The target was the sHSP domain of Inactive protein RESTRICTED TEV MOVEMENT 2 from Arabidopsis thaliana.

Target sequence: VQYEDFVPKSEWKDQPEATILNIDLTGFAKEQMKVTYVHSSKMIRVTGERPLANRKWSRFNEVFTVPQNCLVDKIHGSFKNNVLTITMPKETITKVAYLPETSRTEAA

Starting minibinder sequence: HEEAIREFQRSLPDGYFLIRFFDPVRNSYMYVLVEPDRGRFLVLYFRDGRWYYYYRDENGNIIPQ

A model of the two together, with the target as the first chain:
Amino acid sequence: VQYEDFVPKSEWKDQPEATILNIDLTGFAKEQMKVTYVHSSKMIRVTGERPLANRKWSRFNEVFTVPQNCLVDKIHGSFKNNVLTITMPKETITKVAYLPETSRTEAA
Amino acid sequence: HEEAIREFQRSLPDGYFLIRFFDPVRNSYMYVLVEPDRGRFLVLYFRDGRWYYYYRDENGNIIPQ
Repeated sequence: VQYEDFVPKSEWKDQPEATILNIDLTGFAKEQMKVTYVHSSKMIRVTGERPLANRKWSRFNEVFTVPQNCLVDKIHGSFKNNVLTITMPKETITKVAYLPETSRTEAA
Repeated sequence: HEEAIREFQRSLPDGYFLIRFFDPVRNSYMYVLVEPDRGRFLVLYFRDGRWYYYYRDENGNIIPQ
């Protein structure tokens, strides 16, 4: 079996409530792909493979860093219209009231 | 046991996708499906040759079956 490495097109979108990762996986069925969050490295690995003609397989193996402000327990996915969407909800940022000692920069 | 997960993934409605959460220190994993409309999380794990499941809420509390 020969593998053809494939790099899917991906796009990050930043929304007020969540960081969104969209990955175009046209040609792959939902069960042919896997999304794994790795706790120790705070990374998402997106992998998959599908058969092509003549004993060849198309495969992808991509890694994405999860933003530090992500509520990891609420990460979720969706596959619709050939796009895999991984939603990484953001921590709520509390506005800092005016204080005499407000020298620290708020995280984004 | 991967065959079972692939079939379950295939059966899910559009807008749902199982994500595997892996802890390499303990060499353990679980699959989680978020049901945002219902505020609950389905957790699947494999132990001793069997699949088990439970639901938890947004606070991490196990929801009785």

All structures and binding outcomes were computed predictions, and none came from measurement.

## Design 1: F17→N

Carrying F17→N, the binder was predicted to bind far more weakly than the parent sequence, which was retained. From a binder loop, F17 had nestled among target K30, M33, V35, G77, S78, F79 and L84. With asparagine, the binder could not be placed reliably, presumably because a small polar amide could not replace an aromatic ring in this largely hydrophobic pocket.

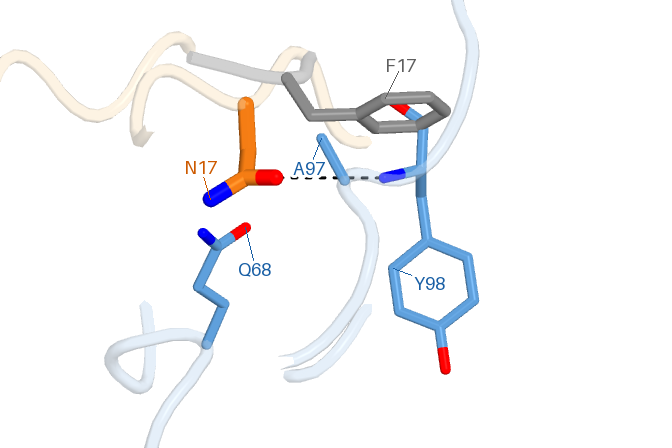
F17→N, with the old binder laid onto the new pose, showing the old side chain in gray, the new in orange, and target Q68, A97 and Y98 in blue. Dashes in these pictures mark polar contacts in a single prediction; the discussion ignores those that don't recur across predictions.

## Design 2: D14→Q

When D14→Q was applied, predicted binding went down, and the substitution was dropped. Both loop residues lay against target K80, but neutral glutamine may have forfeited an attraction to that lysine. The salt bridge between binder E2 and target K34 also disappeared.

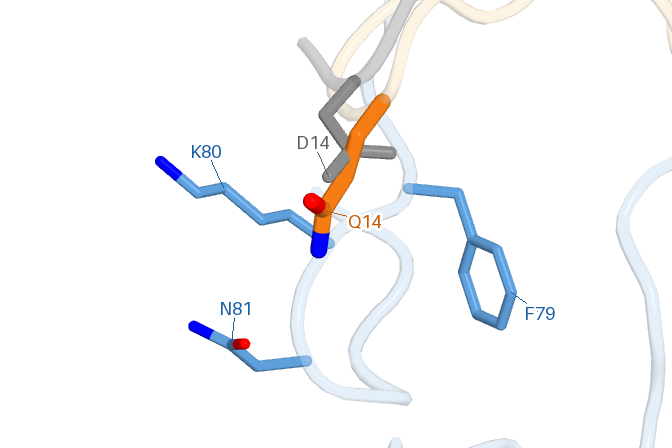
D14→Q beside target F79, K80 and N81.

## Design 3: I5→L

The binder with I5→L was a predicted hit comparable to the parent sequence and was not adopted. Neither isomer made lasting contact with the target from this position in the first helix, consistent with the neutral result.

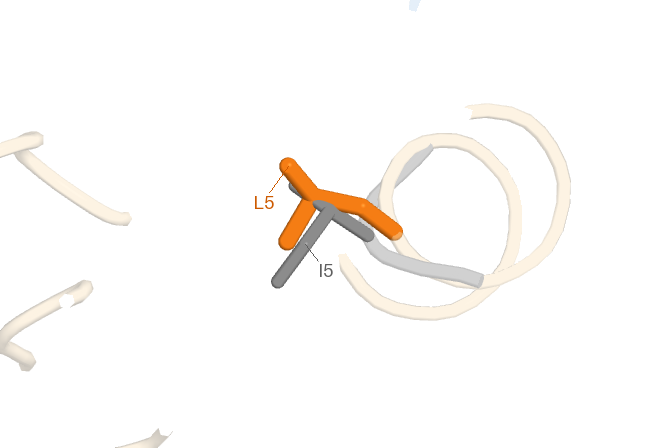
I5→L, with no target residue near enough to draw.

## Design 4: R20→Q

Against the target, the R20→Q variant was predicted to perform better than the parent sequence, and replaced it. In the binder's first strand, R20 had placed a positive charge near target K34. Glutamine rested against that lysine while preserving the backbone hydrogen bonds to target V35 and Y37 and a hydrogen bond to T36. A neutral amide may have fitted more comfortably there in this background.

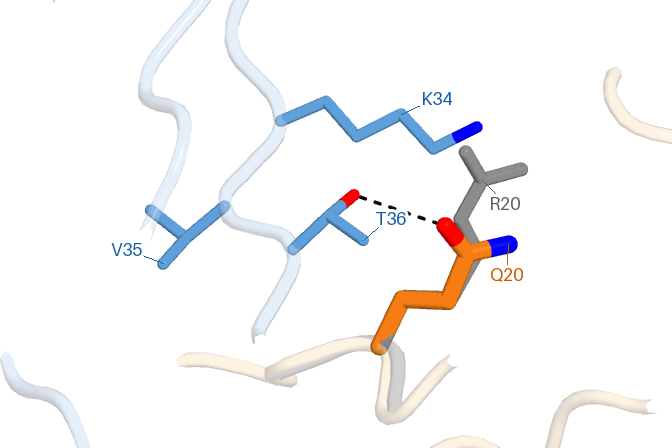
R20→Q beside target K34, V35 and T36.

## Design 5: V34→Y

The modelled interaction of the V34→Y variant gained strength over the parent sequence, and Y34 was carried forward with Q20. Both valine and tyrosine met target H76 from the binder's second strand. The longer side chain plausibly covered the histidine better, outweighing the loss of backbone hydrogen bonds from binder F22 to target Y37 and H39.

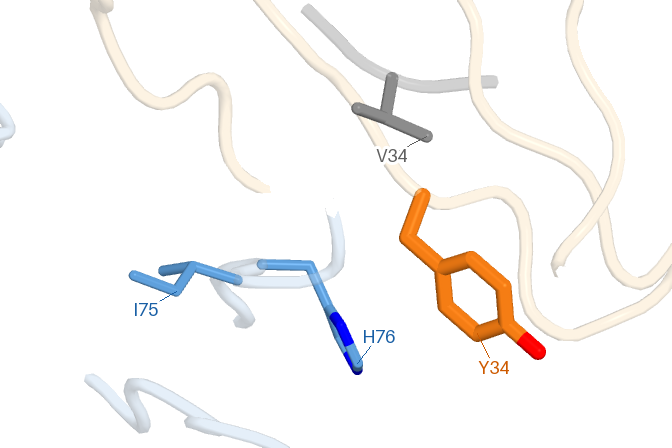
V34→Y beside target I75 and H76.

## Design 6: L18→F

Carrying L18→F, the binder was essentially unchanged in predicted binding, so the parent sequence stood. Leucine in this loop had no persistent target contact, and phenylalanine only grazed target V35, apparently burying little of its added surface at the interface.

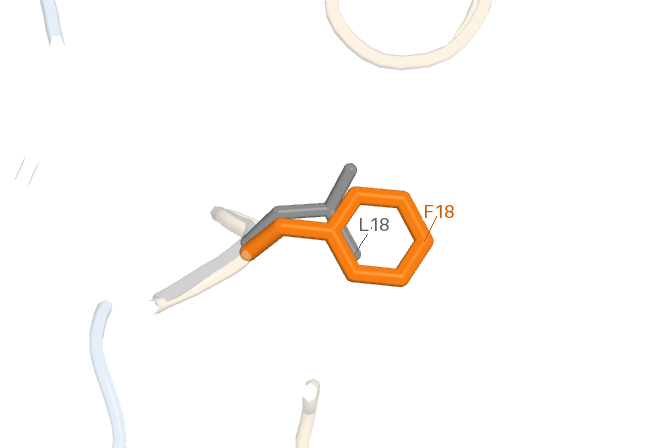
L18→F, with no target residue near enough to draw.

## Design 7: I19→L

When I19→L was applied, computed binding stayed flat, and isoleucine was kept. This strand residue had pressed against target V35, H76 and G77, and leucine additionally reached I75. The patch appeared to accept either aliphatic shape.

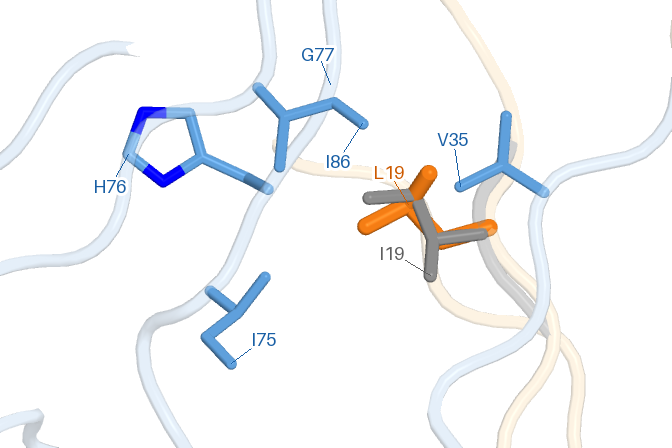
I19→L with target V35, I75, H76, G77 and I86.

## Design 8: F17→L

The binder with F17→L was, by prediction, probably a weaker hit than the parent sequence and was set aside. Leucine still touched target G77 and S78 but no longer reached K30, M33, V35, F79 or L84. This suggested that hydrophobicity alone was insufficient without the ring's size and shape.

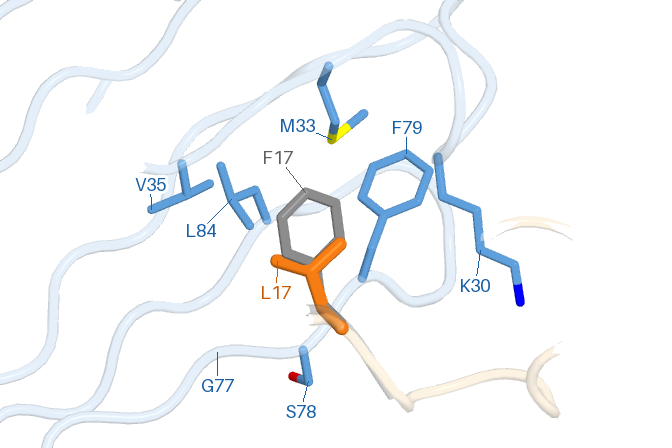
F17→L with target K30, M33, V35, G77, S78, F79 and L84.

## Design 9: L18→F/F21→Y

Against the target, the L18→F/F21→Y variant was predicted to perform worse than the parent sequence and was discarded. Binder F18 again only brushed target V35. In the first strand, F21 had contacted target Y37 and I75, whereas tyrosine contacted Y37 and H39. Since L18→F alone had been neutral, F21→Y was the likelier cause, its hydroxyl perhaps steering the ring away from the nonpolar target I75.

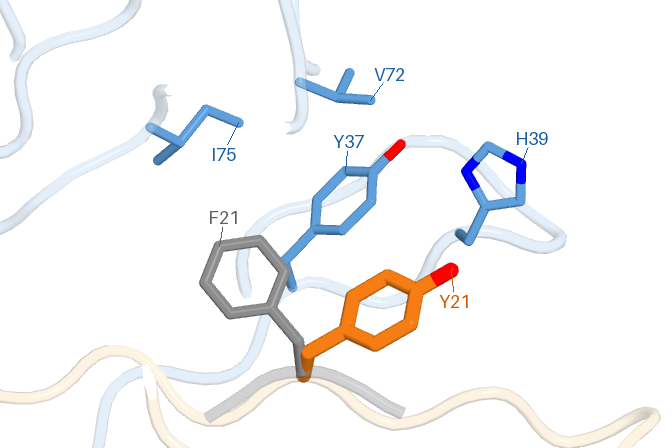
F21→Y with target Y37, H39, V72 and I75.

## Design 10: Q20→R/Y34→R

The modelled interaction of the Q20→R/Y34→R variant gained strength over the parent sequence, and both substitutions were carried forward. The restored R20 again sat near the like charge of target K34, but formed a hydrogen bond to target T36 that Q20 had by then lost. Binder R34 lay against target H76, as tyrosine had. This comparison alone could not apportion the gain between the substitutions.

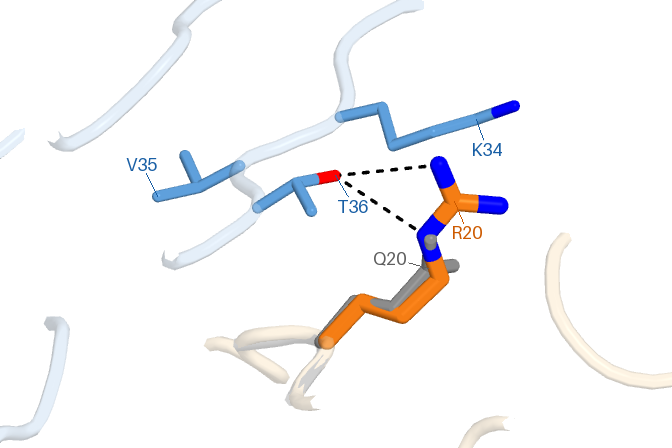
Q20→R beside target K34, V35 and T36.

## Design 11: F17→V/E58→Y

Carrying F17→V/E58→Y, the binder was severely impaired in predicted binding, and the parent sequence was retained. Valine kept much of the pocket but lost target M33 and V35. In another binder loop, E58 had scarcely reached target K74, while Y58 made a backbone hydrogen bond to it. An underfilled pocket would fit the earlier results at position 17, although neither substitution was tested alone.

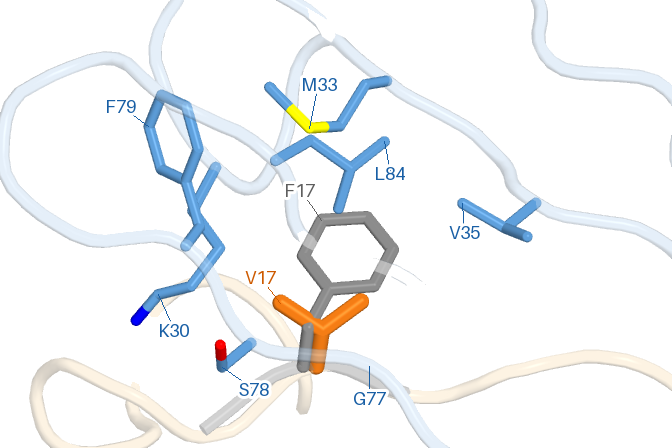
F17→V with target K30, M33, V35, G77, S78, F79 and L84.

## Design 12: Q9→F

When Q9→F was applied, predicted binding fell, so glutamine was kept. Both helix residues leaned on target K30 and E31, but the salt bridge from binder R10 to target E31 vanished, as did backbone hydrogen bonds from binder P13 and G15. A bulky nonpolar ring probably suited this charged surface poorly.

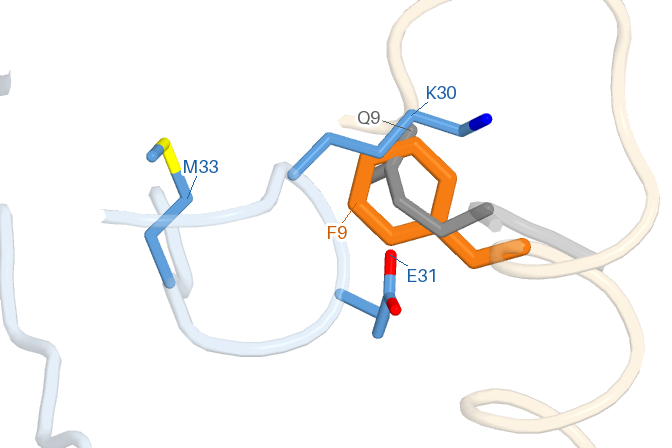
Q9→F beside target K30, E31 and M33.

## Design 13: G15→W/R34→Y

The binder with G15→W/R34→Y was a far weaker predicted hit than the parent sequence and was rejected. The backbone of binder G15 had hydrogen-bonded to target S78 and F79, and binder R34 had met target H76, but the variant had no dependable binding mode. Because Y34 had been tolerated earlier, suspicion fell on tryptophan crowding or distorting the loop, though its effect was not isolated.

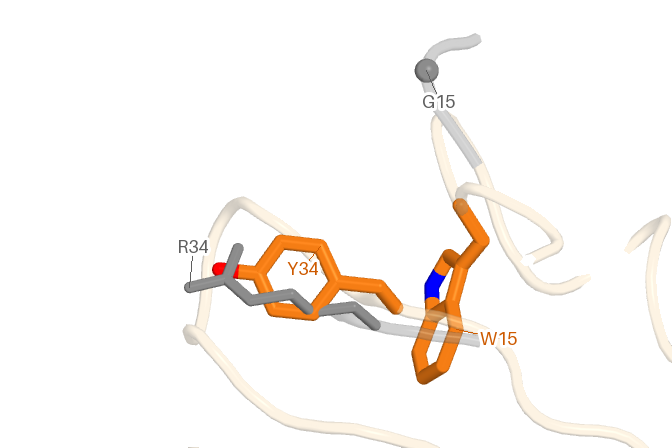
G15→W/R34→Y, with the old binder laid onto the new pose and no target residue near enough to draw.

## Design 14: R20→E

Against the target, the R20→E variant was predicted to perform on par with the parent sequence and was not adopted. Glutamate preserved the hydrogen bonds to target V35, T36 and Y37 and removed the like charge near target K34, without forming a salt bridge to it. Binder R10 meanwhile lost its salt bridge to target E31. Charge relief alone therefore seemed an incomplete explanation for glutamine's earlier advantage.

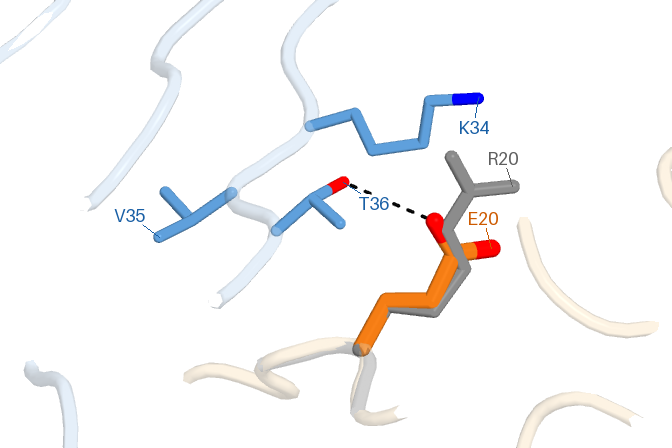
R20→E beside target K34, V35 and T36.

## What the predictions favored

The best sequence overall was that of design 10: HEEAIREFQRSLPDGYFLIRFFDPVRNSYMYVLREPDRGRFLVLYFRDGRWYYYYRDENGNIIPQ

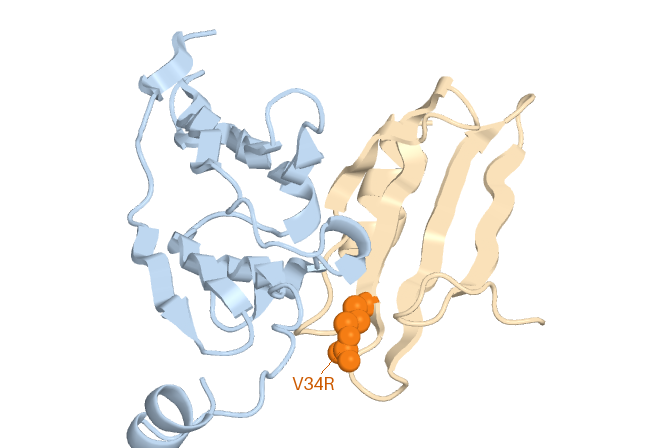
The final complex, with the target in pale blue, the binder in pale orange and the V34→R side chain as orange spheres.

This binder was predicted to bind far better than the starting sequence. Because position 20 had reverted, V34→R was the only difference and accounted for the net gain. The predictions thus favored a long side chain against target H76, with both arginine and tyrosine improving on valine.

The favored interface centered on an aromatic F17 in the pocket lined by target M33, V35, F79 and L84, and on a binder strand paired with target V35 and Y37. That strand accepted isoleucine or leucine at 19 and arginine, glutamine or glutamate at 20, and apparently preferred phenylalanine at 21. Around it, the predictions favored polar Q9 beside target K30 and E31, acidic D14 near target K80, and probably glycine at 15. They argued against shrinking F17, neutralizing D14, or placing a bulky aromatic residue at binder position 9 or, less certainly, 15.